The target is a ClbS/DfsB family four-helix bundle protein from bacteria.

Target sequence: MEGAINKKRLVEELLASHASWEALLDQVGPDRMELRGVVGEWSVKDLVAHASAWEWRAVAHLKAILAKSWPEPPEWPYNLDESGINAWIFAANRRRRLSDVLNESRQVFEQLMQVLEPVTEEDLTKAGRFGWLGHNSEADYIRGNSIEHYQEHGQQIREWLDER

Starting minibinder sequence: MTAEEFEKKIEEAGDDMEEQDRIAEEFLRESSPSEIAIVFEDDELKNFVVRAIASSKELKKEMVDLAEEIENDPEFKDLAKTLFWYARPQH

This is the structural model for those sequences.
């Protein structure tokens, strides 16, 4: 079934989207990464930190699957909606050093690929298997919180660069 | 419904996900906070109630309402945090 998610295709899409993301960050260059206004008041650095925060959730999911346990909760306040969580993540990271944010971005992707490698096809792709995902699969979650994050925010950064 | 009755109904549903979700929804709506807390401490049974919450906007609102009602009771403080966690979009 063409376009159906399986582990091999997910890995290929992760590698491709991350490579494009890294190339784009190289094009931006460090001198421009803290300029605000890429998306609202967010800078490229803020978008990188935002993507990393959600990618760590995917890592936590995969670690729990491998350990046959529940994902460790993030340090986020437990009573915020998604908009509130994103604002909290932005505020928590805006004063971090750029080098630390960029290093974490590489670290979380490396971790994601490492923990994904031993996960079975069934655990990755079967919808409804893990309650924290509702009726979605873990593969669906990873696509939304890694691949699509790189693609969406990459497009926002490219548009910002073209406006210069 | 008690946690034991819930477990038995889930076993009787077998692999029928729709029946499992219906049972979990019924349990969350009709059971006391004490029985709900027991289910959340059981990793296998918790899976069914968390999935039901994650899958229903109406149930999420009901669980937030319950969490707000019980959060100041020391006996149920941990349950309230758990309900907020799974009823809010935190994944």

All structures and binding effects here are model predictions, so experiments might show something different.

Round 1 changes binder Phe84 to Trp and Gln90 to Phe. Phe84, in helix 6, rests against target Tyr78, while Gln90, in the terminal loop, grazes target Trp54. The pair performs about as well as the start in silico, and the start remains the working design. Trp84 extends to target Asn79 and Leu80, but Phe90 stays peripheral, and binder Pro89 loses target Glu82. The added aromatic surface brings no evident net benefit.

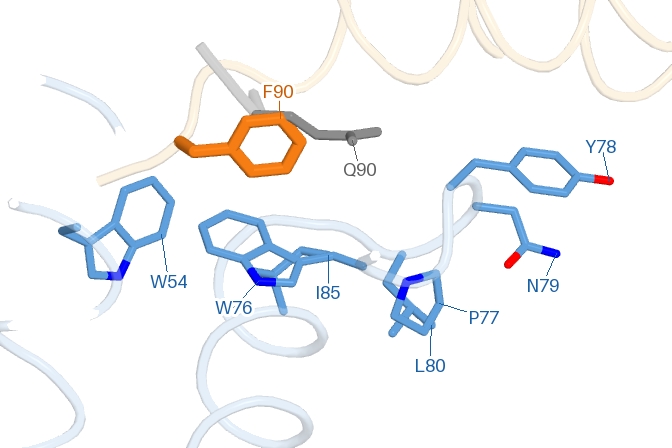
Gln90 to Phe, with the old side chain in gray, the new one in orange and target residues, including Trp54, Tyr78 and Ile85, in blue. In every panel, a dashed line is a polar contact in that particular model; the text follows the consensus of the predictions, so the two can differ.

Round 2 changes binder Asn47 to Leu in helix 4, where the asparagine hydrogen-bonds to the backbone of target Gly131. The modelled interaction gets weaker. Leucine's side chain cannot make that bond and only skims the target, and binder Arg51 also loses its hold on target Gly128. This stretch of target backbone seems to need a polar partner.

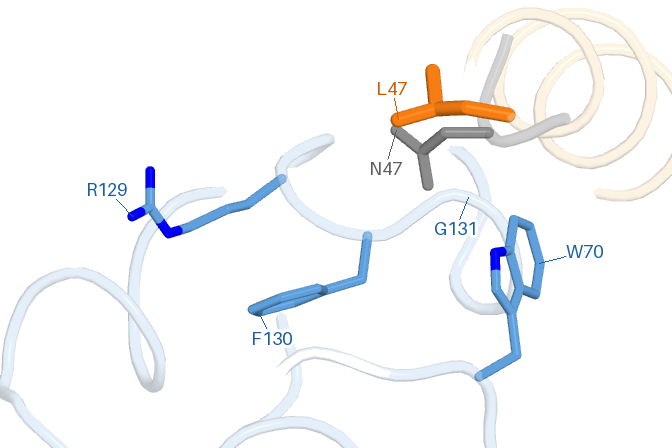
Asn47 to Leu, beside target Trp70, Arg129, Phe130 and Gly131.

Round 3 combines binder Asp43 to Leu with Gln90 to Gly. Asp43, in helix 4, lies against target Trp70, and Gln90 sits at the edge of target Trp54. The prediction is essentially unchanged, so neither substitution is kept. Leu43 retains the Trp70 contact and adds a hydrogen bond through its own backbone, while Gly90 remains marginal. The glutamine side chain probably contributes little.

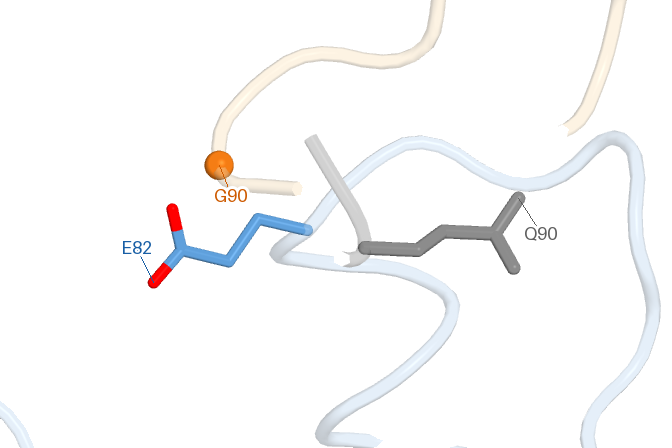
Gln90 to Gly near target Glu82, with the old binder laid onto the new pose.

Round 4 changes binder Val50 to Tyr and Gln90 to Ala. Val50, in helix 4, nestles against target Trp70 and Gly131, while Gln90 brushes target Trp54. The result is a large predicted loss. Tyr50 additionally reaches target Trp132 and Ala90 settles on Trp54, but binder Ser55 and Tyr86 lose target His135 and Trp70, respectively. Since position 90 has tolerated other changes, the likelier cause is a bulky ring at 50 disturbing the surrounding fit.

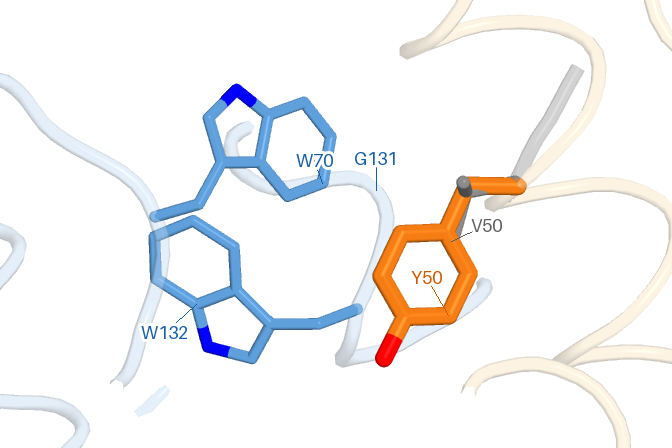
Val50 to Tyr, with target Trp70, Gly131 and Trp132.

Round 5 pairs binder Val50 to Phe, at the same Trp70 and Gly131 patch of the target, with Lys81 to Leu in helix 6, where the lysine meets target Tyr78. This variant underperforms the working design in silico. Both new residues keep the old partners, and hydrogen bonds appear elsewhere, yet binder Arg51, Ser55 and Pro89 all lose packing. Crowding at position 50 is again plausible, although neither aromatic substitution has been tested alone.

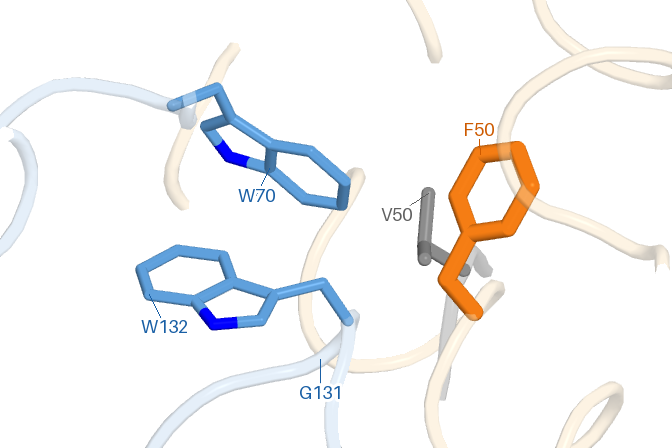
Val50 to Phe, with target Trp70, Gly131 and Trp132.

Round 6 changes binder Asp21 to Asn. The aspartate, in helix 2, hydrogen-bonds to target His135. The substitution is predicted to destabilize the complex. Asn21 hardly reaches the histidine, and binder Arg51 loses contact with it too. The two side chains are nearly the same size, which suggests that the charged carboxylate, a stronger hydrogen-bond acceptor, is what matters.

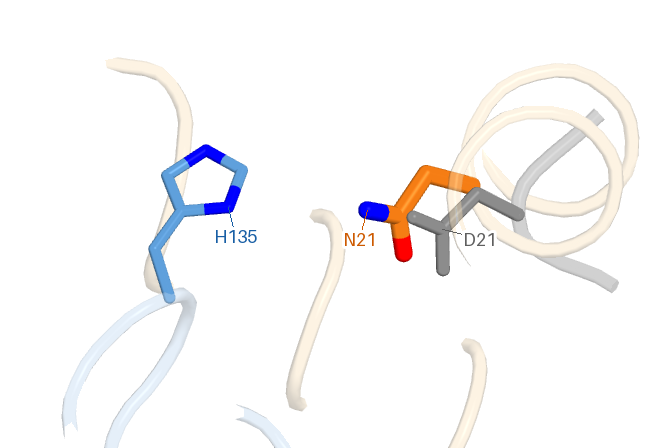
Asp21 to Asn, next to target His135.

Round 7 changes binder Pro89 to Leu at the end of helix 6, where the proline touches target Asp81 and Glu82. The modelled interaction gets stronger, and this becomes the working design. Leu89 now leans on target Ile85, though binder Trp85 gives up target Pro73. The gain may come from pairing hydrophobic side chains, and replacing proline also restores a backbone NH that could steady the helix.

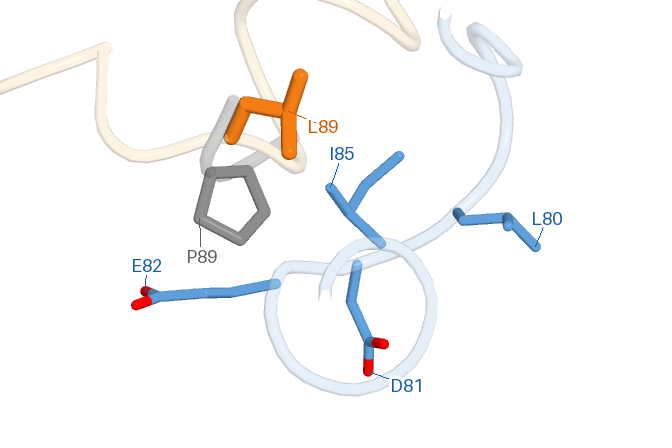
Pro89 to Leu, with target Leu80, Asp81, Glu82 and Ile85.

Round 8 changes binder Phe84 to Lys and Ala87 to Leu, both in helix 6. In the working design, Phe84 touches target Tyr78 and Asn79, while Ala87 has no consistent partner. The pair outperforms that design in silico and is carried forward with Leu89. Lys84 and Leu87 both lie against Tyr78, and the binder shifts on the target. Its helix 5 joins the interface through Val64 and Glu68, while its Asp43, Ser55 and Lys81 lose their contacts. Enclosing the tyrosine more fully may explain the gain, but the credit cannot be divided between the substitutions.

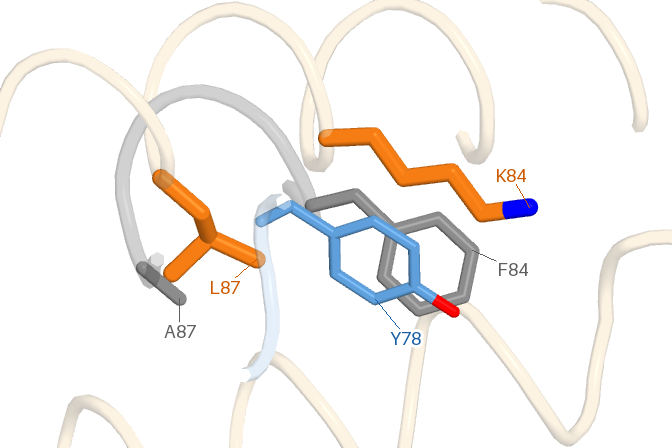
Phe84 to Lys and Ala87 to Leu around target Tyr78, with the old binder laid onto the new pose.

Round 9 changes binder Lys46 to Glu and Leu89 to Glu. Lys46, in helix 4, lies along target Trp70, and in the shifted pose Leu89 sits among target Trp70, Pro71, Pro73 and Trp132. The modelled interaction gets much weaker. Glu46 still touches Trp70, but Glu89 leaves the nonpolar cluster for a salt bridge with target Arg57 and a hydrogen bond to target His61. Binder Arg51 also loses target Gly128. The new polar bonds probably fail to repay the lost hydrophobic packing, though the charge reversal at 46 may contribute.

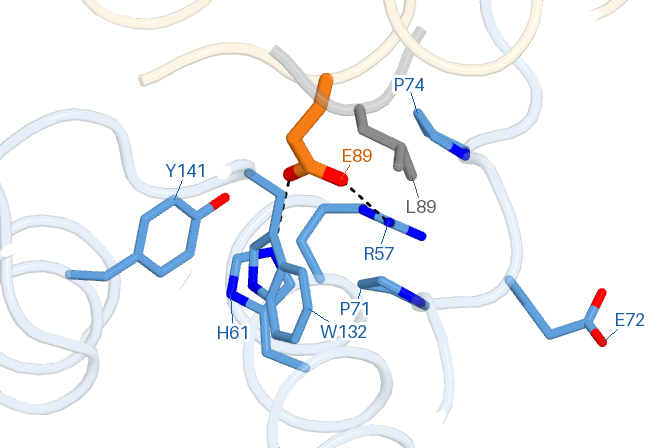
Leu89 to Glu, with target residues including Arg57, His61, Pro71 and Trp132.

Round 10 changes binder Val64 to Asn and Lys84 to Glu. Val64 covers target Tyr78 and Asn79, and Lys84 also flanks Tyr78. A predicted loss follows. Glu84 keeps its contact, but Asn64 only skims both residues, and the hydrogen bond from binder Glu68 to Tyr78 disappears. A polar amide may cover the ring less well than valine does, though either substitution could be responsible.

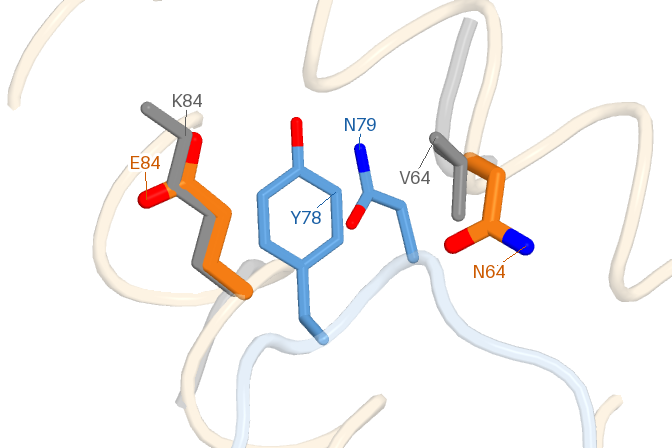
Val64 to Asn and Lys84 to Glu, beside target Tyr78 and Asn79.

Round 11 changes binder Val64 to Thr, at target Tyr78 and Asn79, and Leu89 to Met, within the target's tryptophan and proline cluster. Together they are predicted to destabilize the complex. Thr64 keeps valine's partners, whereas Met89 holds target Trp70 and Pro71 but misses Pro73 and Trp132. Branched leucine may fill this site better than flexible methionine, and threonine's hydroxyl could carry a cost of its own.

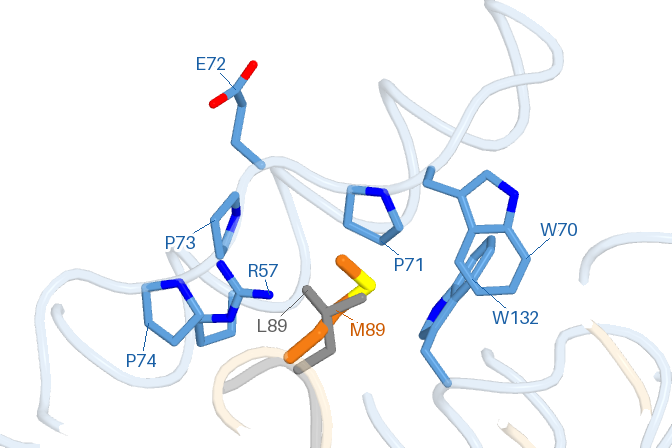
Leu89 to Met, with target residues including Trp70, Pro71, Pro73 and Trp132.

Round 12 changes binder Arg51 to Tyr and Arg88 to Val. Arg51, in helix 4, hydrogen-bonds to the backbone of target Gly128 and lies across Gly131, Gly134 and His135. Arg88, in helix 6, bonds to the backbone of target Pro74 and touches Pro73 and Tyr78. The variant underperforms by a wide margin in silico. Tyr51 bonds to His135 and Val88 finds target Trp76, but both original backbone bonds vanish, as do the hydrogen bonds of binder Asn47 and Glu68. Arginine likely suits these loops because it can lie along them and donate to their carbonyls.

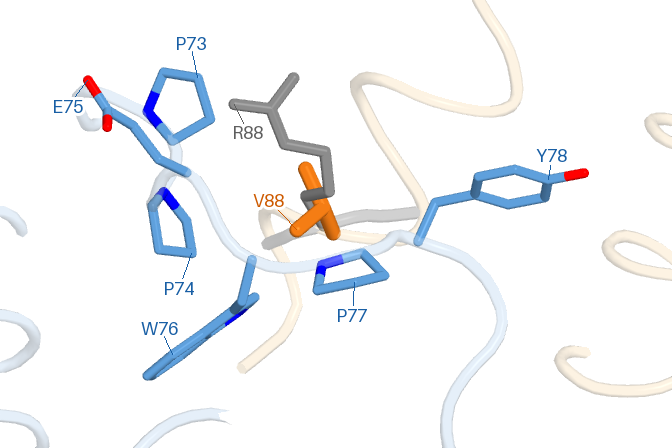
Arg88 to Val, along the target loop from Pro73 to Tyr78.

Round 13 changes binder Glu68 to Ala and Lys84 to Glu. Both old residues touch target Tyr78, and Glu68 also hydrogen-bonds to it. The modelled interaction holds about level, and the working design stays. Ala68 nearly loses touch with the tyrosine, while Glu84 remains against it. That hydrogen bond appears dispensable, and the tolerance of Glu84 points to Asn64 as the likelier problem in round 10.

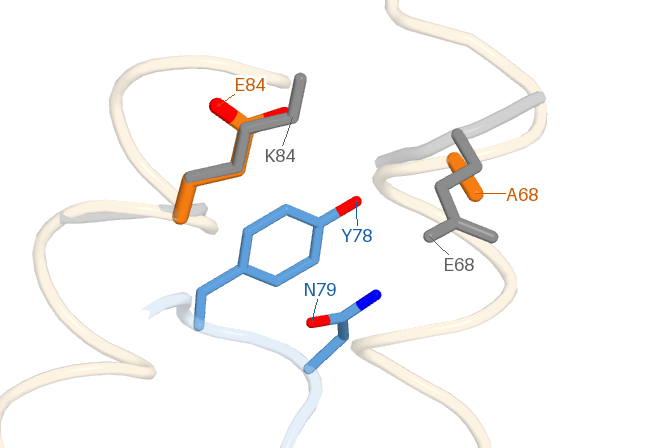
Glu68 to Ala and Lys84 to Glu, near target Tyr78 and Asn79.

Round 14 changes only binder Glu68 to His, again replacing the hydrogen-bond partner of target Tyr78. There is no clear predicted gain or loss, and Glu68 is retained. His68 makes only glancing contact, and the backbone of binder His91 loses its bond to target Tyr141. As with alanine, the result suggests that position 68 bears little load.

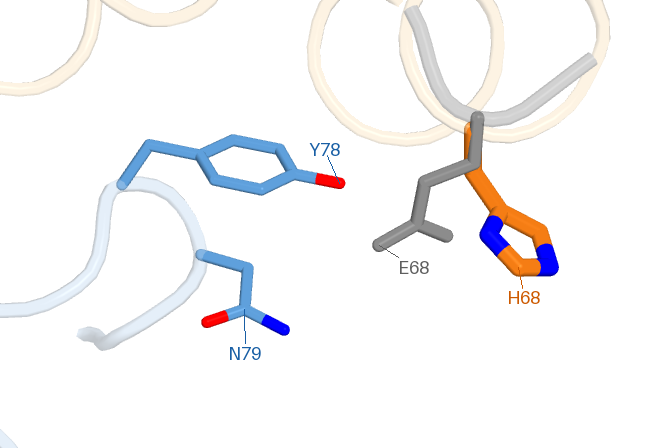
Glu68 to His, near target Tyr78 and Asn79.

Round 15 changes binder Arg51 to Met and Lys84 to Phe. Arg51 spans the target loop from Gly128 to His135, and Lys84 adjoins target Tyr78. The pair is predicted to destabilize the complex severely. Met51 keeps most of the packing but loses Gly128 and its hydrogen bond. Phe84 touches Tyr78, while binder Leu87 no longer does. Losing arginine's polar tip would fit round 12 as well, but competition between Phe84 and Leu87 may add to the damage.

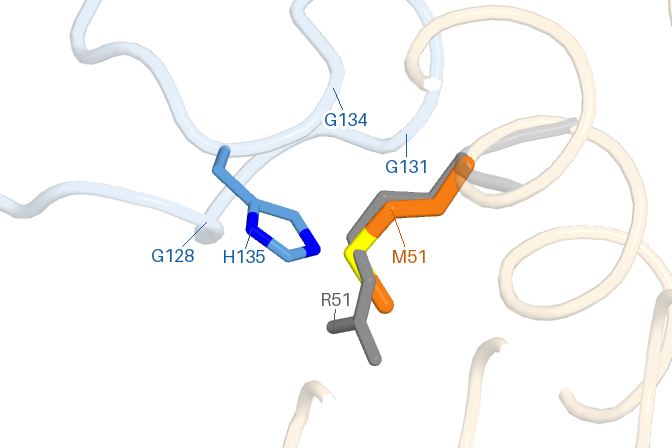
Arg51 to Met, with target Gly128, Gly131, Gly134 and His135.

The best design overall comes from round 8 and carries Phe84 to Lys, Ala87 to Leu and Pro89 to Leu. It far outperforms the start in silico, and its interface is predicted with confidence.

Final sequence: MTAEEFEKKIEEAGDDMEEQDRIAEEFLRESSPSEIAIVFEDDELKNFVVRAIASSKELKKEMVDLAEEIENDPEFKDLAKTLKWYLRLQH

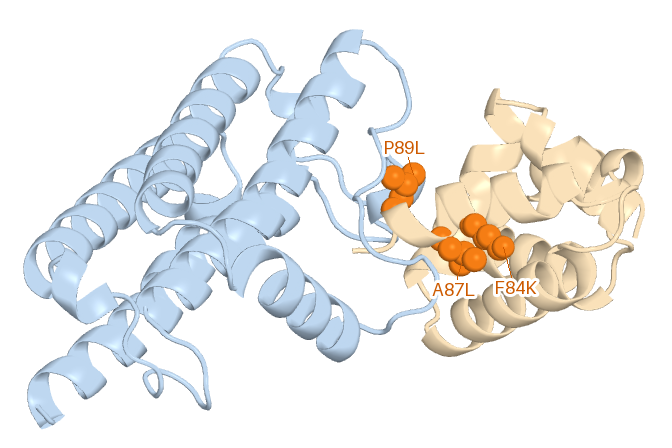
The whole final complex, with the target in pale blue, the binder in pale orange and the side chains that differ from the start as orange spheres.

The predictions favor a binder that offers polar partners to the target's Gly128 to His135 segment: a carboxylate at binder position 21 for His135, an amide at 47 for the Gly131 backbone, and arginine at 51 for the Gly128 backbone. Single substitutions support the first two, while the case for arginine, at both 51 and 88, rests on paired changes.

Around the target's aromatic rings, they favor branched aliphatic side chains: a compact valine at binder position 50 by Trp70, leucine at 89 among Trp70, Pro71, Pro73 and Trp132, and valine at 64 with leucine at 87 against Tyr78. Binder positions 68 and 90 appear permissive, and 84 seems to accept lysine or glutamate. The predictions argue against aromatic bulk at 50, polar residues at 64, glutamate or methionine at 89, and giving up the hydrogen bonds to the target's backbone, even when new contacts appear in exchange.